# Shaping a minibinder for a Phocaeicola glycosyltransferase-like protein

Target sequence: MNNKNLKIAFFLPTLNIGGIERVFITYANYLTEKEYDIDFVLCKKEGKLLSLLNSSIKLYDLGNMQLRYSFFKLRQYMKKIQPNVIISGGDFPNLILIISSLGLKNRPKIIISQHNYYNVETKRLGWWAHSTCFLMRTFYPKANKIIAVSDGIYEFLTNKIYISTDKIMKLPNPIDVKDIKEKSLKLLDITLPDKYILFIGRLSYVKNLFPLLIIPSIR

Starting binder: MSLLDELREAVEELKEVAKGDEDFEEIADAVEQVKRAFEEDYDEEELSEFLKILRKFVRDVKEFR

Modelled complex:
Amino acid sequence: MNNKNLKIAFFLPTLNIGGIERVFITYANYLTEKEYDIDFVLCKKEGKLLSLLNSSIKLYDLGNMQLRYSFFKLRQYMKKIQPNVIISGGDFPNLILIISSLGLKNRPKIIISQHNYYNVETKRLGWWAHSTCFLMRTFYPKANKIIAVSDGIYEFLTNKIYISTDKIMKLPNPIDVKDIKEKSLKLLDITLPDKYILFIGRLSYVKNLFPLLIIPSIR
Amino acid sequence: MSLLDELREAVEELKEVAKGDEDFEEIADAVEQVKRAFEEDYDEEELSEFLKILRKFVRDVKEFR
Repeated sequence: MNNKNLKIAFFLPTLNIGGIERVFITYANYLTEKEYDIDFVLCKKEGKLLSLLNSSIKLYDLGNMQLRYSFFKLRQYMKKIQPNVIISGGDFPNLILIISSLGLKNRPKIIISQHNYYNVETKRLGWWAHSTCFLMRTFYPKANKIIAVSDGIYEFLTNKIYISTDKIMKLPNPIDVKDIKEKSLKLLDITLPDKYILFIGRLSYVKNLFPLLIIPSIR
Repeated sequence: MSLLDELREAVEELKEVAKGDEDFEEIADAVEQVKRAFEEDYDEEELSEFLKILRKFVRDVKEFR
């Protein structure tokens, strides 16, 4: 049973104070409470939000914020640990994750979360917006799923980056405990192939010989 | 020419076409690090697949610029 648990990895540069960091910690802690095997991979182990991680989460420190070293170490993490799913958030971490995973035989399911769009109304259209969108158009299609945290981000991904809508899930950031529970379940749903979801659920409840009803984790 | 030699050649080409763009240069540095991982130890199927993707990317950057 335990050797068939889903291993879910979260990847961010650091756990400095920020919105993405808080959201990912919230999801990681909730899924840990649900007995999923959770890794949290950081380019550098730093940040005030480190203390918020559940103590049973495995924390991987890639040891350097230099881009070139993080890509190498992140690829080695994926080859050695072989998580089933790895999830990142933010433009640059998303690109790092995808590029680090290219060509792997046992490539994890890649889920990226887009939290910003380049606001063409408040930034002059220029060289930077051109290159960044090109990189996203090139590499974002190689992700298995893309989370859009708002309607504006969904429109950016579809209209400017040209991502197929079947790859995109709108999942606004959670705002309270009920929202955390609901959105964590939606996140889990998009992290697994349908057959893995059914298999894991059956294994978790087959030991107790339950009918098809799901029992809350109050026990 | 070996697959590693082809990879080295493609990475140098990427670095050349990336010059002058901060985002493309950062990506070229990332690809360099993946190349170094292959240089230390590699599986031929993984290297072949990576090289196919990299070559397409280099062509796309050339056309973009």

The target is a glycosyltransferase subfamily 4-like N-terminal domain-containing protein from Phocaeicola, possibly a single domain of it. The 65-residue binder lays its second and third helices across a largely hydrophobic site that includes target F71, F72, F92, I99, F134 and L135. Along one edge lie the target's positively charged R75, K79 and K105. Nothing was tested in the laboratory: all structures and effects on binding are computed predictions.

## 1. E26F and E49R

Q: Binder E26, in helix 2, rests against target L67 and F92, while binder E49, in helix 3, touches target G103. What happens with E26F and E49R together?

A: The mutant scores far below the starting design, which stays in place. It cannot be positioned reliably on the target, so no contacts explain the drop, and neither swap can be singled out.

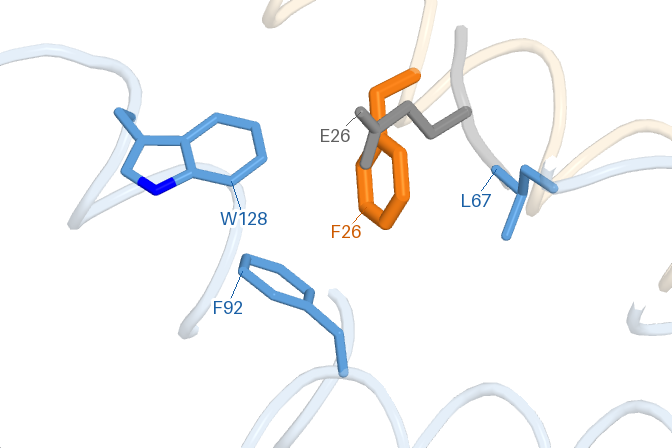
E26F is shown with the old side chain in gray, the new one in orange, and target L67, F92 and W128 in blue. Here and below, any dashes link polar atoms that lie close in one sampled model; the discussion ignores those that don't recur across predictions.

## 2. E26F

Q: What does E26F do alone, replacing the glutamate beside target L67 and F92?

A: This mutant is predicted to bind more tightly and becomes the best design so far. The ring keeps both neighbors and also reaches target F71 and I96. A hydrophobic patch probably suits phenylalanine better than a carboxylate, which is costly to strip of water. The comparison also points to E49R as the problem in the previous pairing.

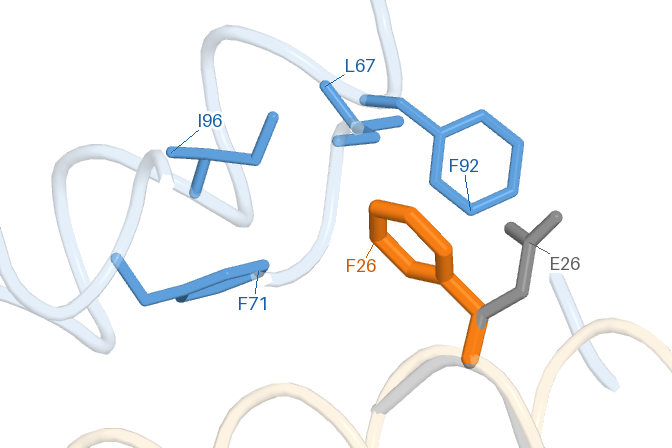
E26F is shown among target L67, F71, F92 and I96.

## 3. E46D and F64I

Q: In helix 3, binder E46 lies along target G103, L104 and K105, hydrogen bonding to the K105 backbone. Binder F64 meets target H130, S131 and F134. How do E46D and F64I fare?

A: Predicted binding is far weaker, and both swaps are dropped. The placement is uncertain. Both side chains shrink and may fall short of their partners, but their effects cannot be separated.

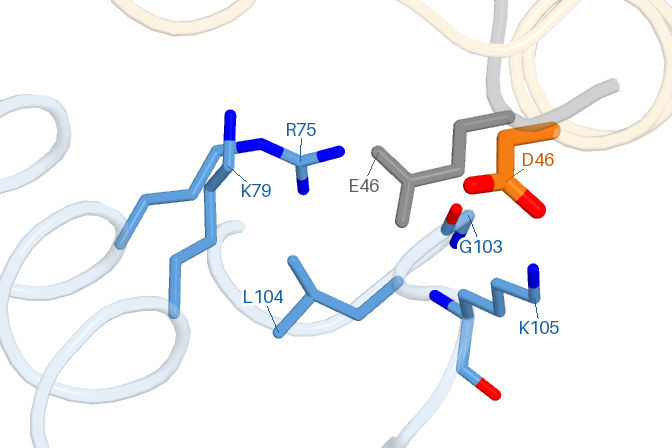
E46D appears with target R75, K79 and the G103 to K105 loop.

## 4. F24T and A30Y

Q: In helix 2, binder F24 nestles against target S131, F134 and L135, and binder A30 touches target F71. What follows from F24T with A30Y?

A: The pair scores far below the best design so far and is set aside. No dependable bound arrangement emerges. Threonine may leave hydrophobic surface uncovered, tyrosine may crowd the interface, or both.

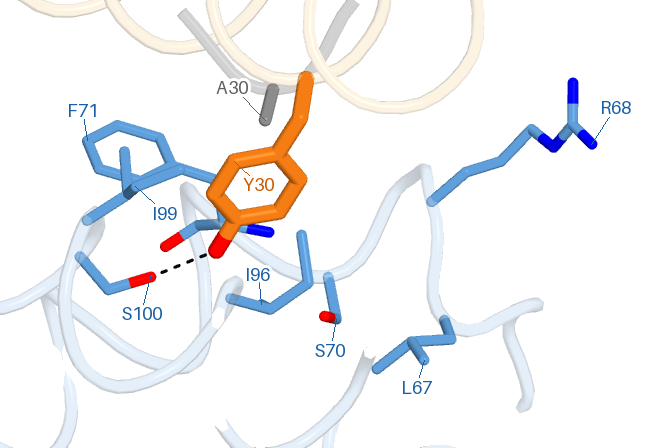
A30Y is drawn near target L67, F71, I96 and I99.

## 5. E45R

Q: Binder E45, early in helix 3, forms a salt bridge with target K105. What does reversing its charge with E45R do?

A: The mutant is predicted to bind far more weakly, so glutamate stays. Arginine finds no lasting partner, and binder F24 loses touch with target S131. A positive charge at this spot, close to the target's lysine, is probably unfavorable.

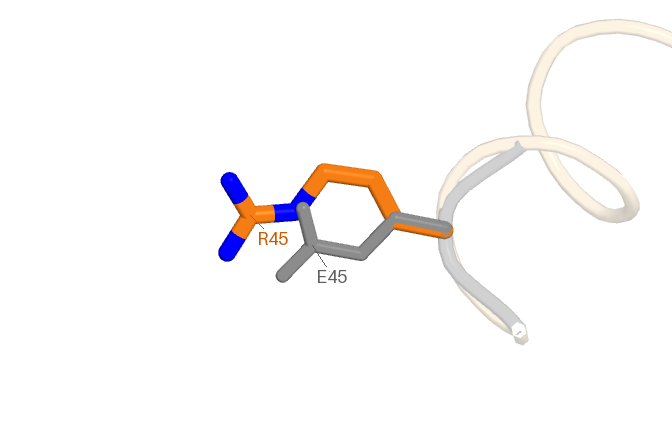
E45R is shown with the old binder laid onto the new pose and no target residue close enough to draw.

## 6. A30R and F50W

Q: Binder A30 faces target F71, and binder F50, in helix 3, leans on target L102. What comes of combining A30R and F50W?

A: The result scores far below the best design so far, and neither swap is kept. The prediction does not settle on a trustworthy complex. Either larger side chain could be hard to fit, though the cause remains open.

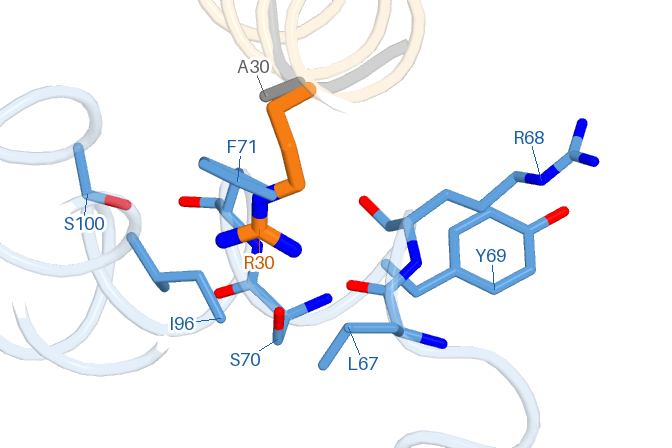
A30R, laid onto the earlier design's pose, is shown near target S70, F71, I96 and S100.

## 7. Q33F

Q: Binder Q33, in helix 2, sits against target R68, Y69, F71 and F72. How does Q33F do among these mostly aromatic neighbors?

A: Far weaker binding is predicted, and glutamine is retained. The mutant has no reliable placement to inspect. Perhaps a rigid ring cannot fit where a flexible, polar amide does.

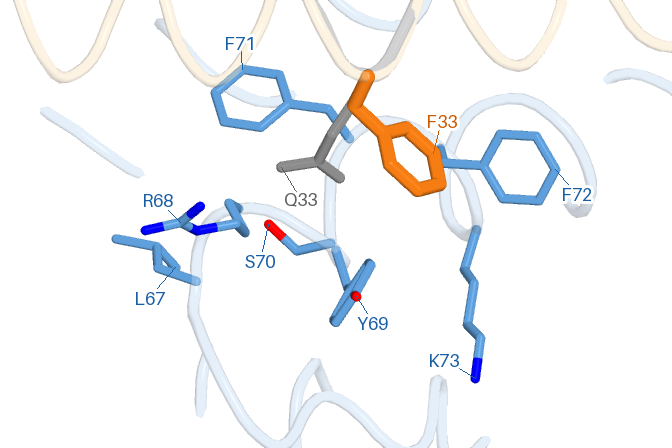
Q33F, laid onto the earlier design's pose, is shown with target R68, Y69, F71 and F72.

## 8. D23P

Q: Binder D23, near the start of helix 2, hydrogen bonds to target S131 and T132. What is the effect of D23P?

A: It scores above the best design so far and is carried forward with E26F. Proline gives up those hydrogen bonds and rests against target W128 and S131. Its ring probably suits the tryptophan, and a helix's first turn tolerates proline because the backbone NH is not needed there for helical bonding.

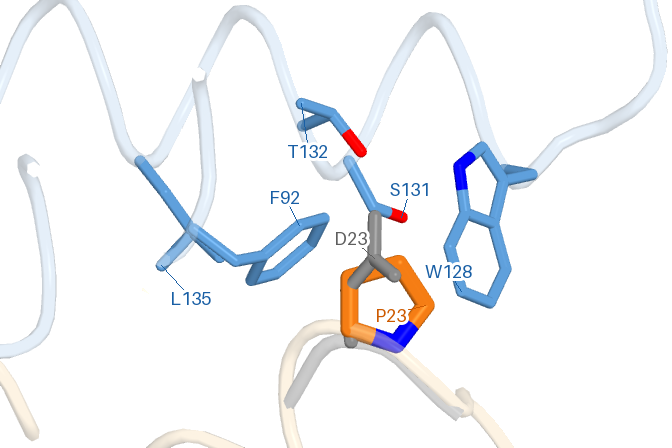
D23P is drawn with target W128, S131 and T132.

## 9. D21W and D29E

Q: Binder loop residue D21 hydrogen bonds to target S131, and binder D29, in helix 2, forms a salt bridge with target R68. Where do D21W and D29E leave the design?

A: They score far below the best design so far and are discarded. Binder E29 keeps the salt bridge, while binder W21 touches target W127 and no longer bonds to S131. That lost bond may matter, but neither swap is tested alone.

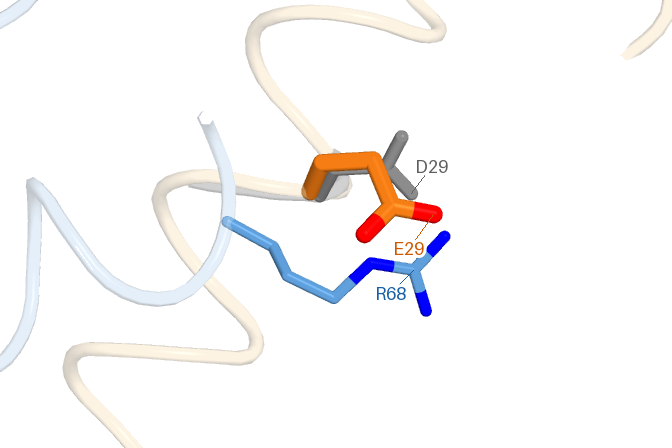
D29E is shown beside target R68.

## 10. D60T

Q: Binder D60, late in helix 3, touches target F134. How does D60T compare?

A: The mutant is predicted to bind more weakly, so aspartate remains. Threonine touches the same ring, and the contacts do not explain the difference.

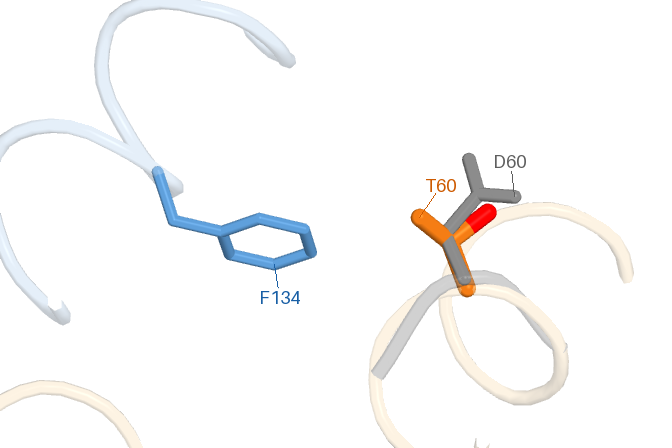
D60T is shown beside target F134.

## 11. E49R and I53V

Q: In helix 3, binder E49 touches target G103 and binder I53 meets target L102. What happens when E49R comes with I53V?

A: Tighter binding is predicted, and both swaps join the best design so far. Arginine stays against target G103 and hydrogen bonds to the L104 backbone, while valine contacts target K142 instead of L102. Binder D41 gains a salt bridge to target K79, and binder E45 loses its bridge to target K105. The new bonds may help, but E49R was also in the first mutant, so its effect seems to depend on the surrounding sequence.

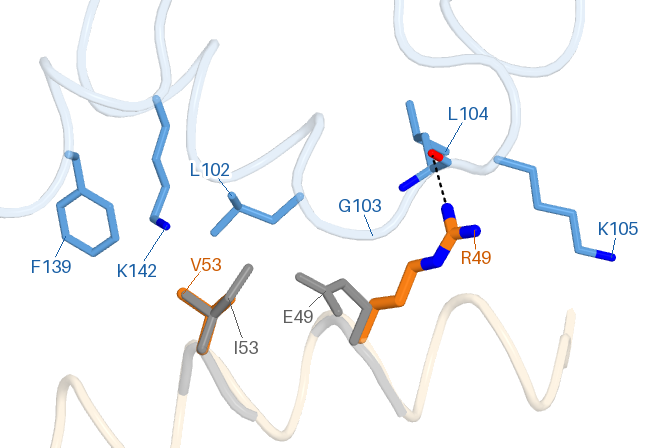
E49R and I53V appear with target L102, G103, L104 and K142.

## 12. E46Y

Q: Binder E46 now forms salt bridges with target R75 and K79 while holding the target's G103 to K105 loop. What does E46Y bring?

A: It scores far below the best design so far and is not kept. Tyrosine preserves the loop contacts, including the backbone hydrogen bond, but loses the salt bridges. Binder F26 and Q33 also shed contacts. The negative charge probably matters here.

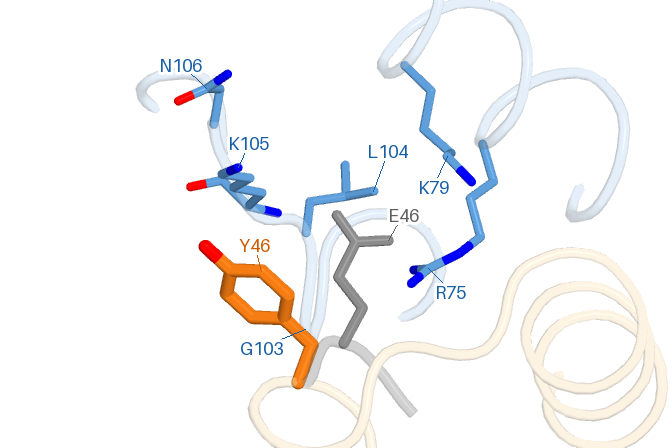
E46Y is drawn with target R75, K79, G103, L104 and K105.

## 13. D43R

Q: Binder D43, in the loop between helices 2 and 3, forms a salt bridge with target K105. How does D43R fare?

A: Binding is predicted to be far weaker, and the swap is dropped. Arginine puts a positive charge near that lysine, and the bridge from binder D41 to target K79 disappears. Repulsion in place of attraction is a likely contributor.

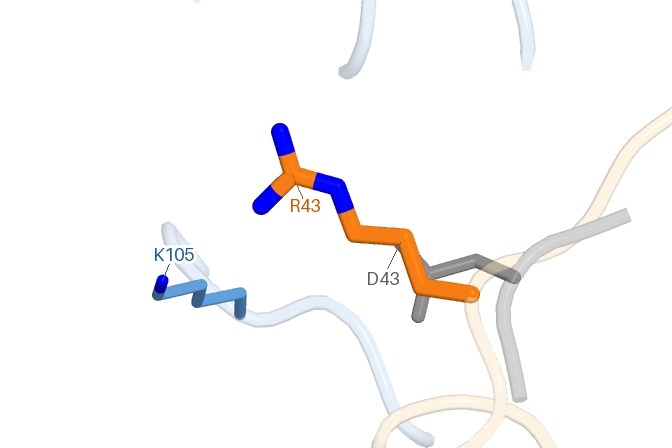
D43R is shown with target K105.

## 14. I27T and D43E

Q: Binder I27, in helix 2, tucks against target L95, I99 and L135, while binder D43 pairs with target K105. What about I27T with D43E?

A: This mutant scores far below the best design so far, which stands. Its position on the target is unresolved. Threonine brings a hydroxyl into hydrophobic surroundings, and glutamate keeps the charge but lengthens the reach. Either could be responsible.

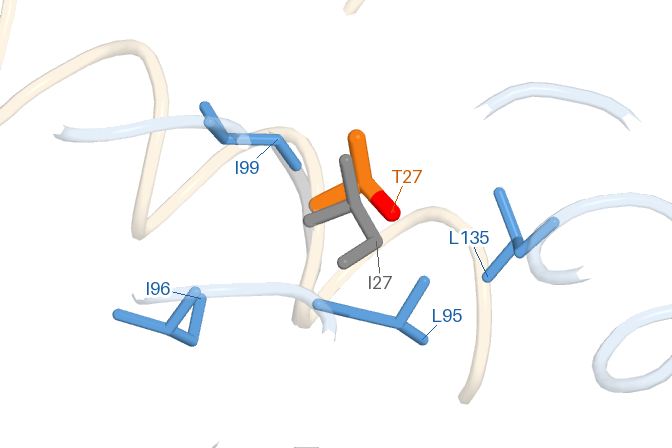
I27T, laid onto the earlier design's pose, is shown among target L95, I96, I99 and L135.

## 15. D43Y

Q: What if D43Y gives target K105 a neutral aromatic neighbor in place of its aspartate partner?

A: The mutant is predicted to bind far more weakly, so D43 stays. Tyrosine makes no persistent contact, binder D41 loses its bridge to target K79, and binder E45 parts from target K105. This suggests that losing the aspartate is costly even without added repulsion.

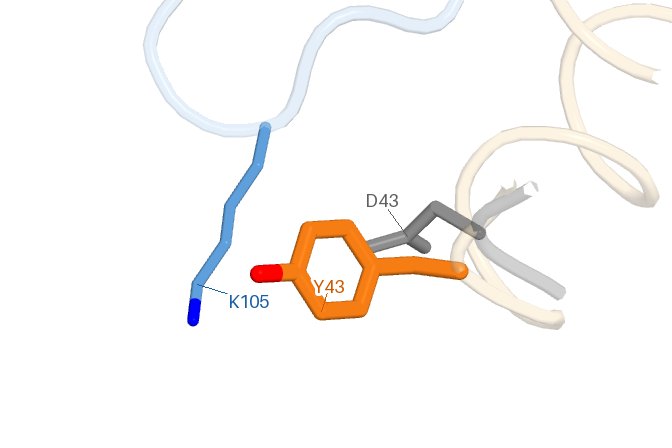
D43Y is shown with target K105.

## 16. A30G and V61L

Q: Binder A30 now only grazes target I96, and binder V61, in helix 3, rests on target F134. What do A30G and V61L do together?

A: They score above the best design so far, and both are kept. Glycine just brushes target F71, and leucine stays on F134. Binder E22 gains a salt bridge to target R68, which binder F26 now touches too. Binder Q33 lies less closely against R68 but gains a hydrogen bond to the target's F71 backbone. Glycine may let the helix settle closer, or leucine may cover F134 better, but neither is isolated.

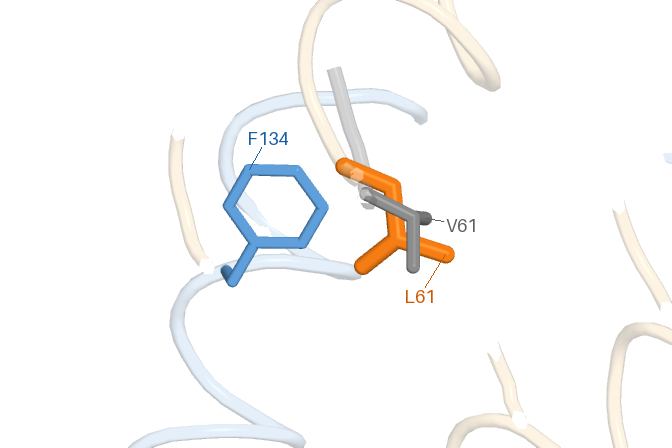
V61L is shown beside target F134.

## The resulting design

The best design overall carries D23P, E26F, A30G, E49R, I53V and V61L. It scores far above the start, and its interface is predicted with confidence.

Final binder: MSLLDELREAVEELKEVAKGDEPFEFIADGVEQVKRAFEEDYDEEELSRFLKVLRKFVRDLKEFR

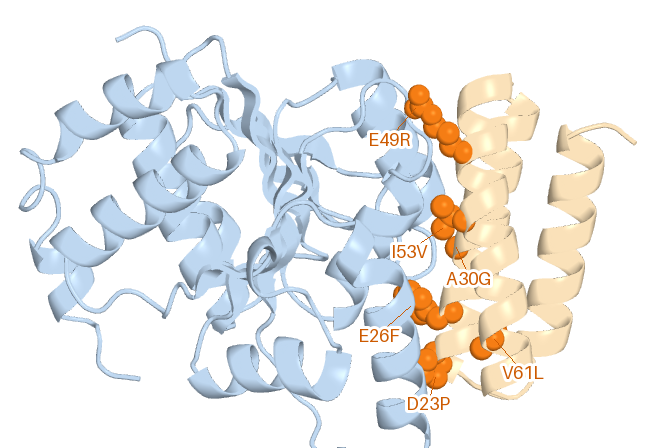
The whole final complex is shown with the target in pale blue, the binder in pale orange and the side chains that differ from the start as orange spheres.

## What this target wants

The predictions favor a hydrophobic center. Binder F26 covers target L67, F71, F92 and I96, and binder P23 meets target W128, each supported by a single swap. In the modelled complex, binder F24, I27 and F57 surround target L135, while binder L61 and F64 cover target F134.

At the positively charged edge, they favor acidic binder residues: D43 and E45 near target K105, and E46 reaching target R75 and K79. They also prefer binder Q33 to phenylalanine and D60 to threonine. Binder R49 with V53, and G30 with L61, are supported only as pairs.

The predictions argue against neutralizing or reversing the acids at that edge. More tentatively, since these swaps came in pairs, they discourage bulk at binder position 30 and threonine at positions 24 and 27.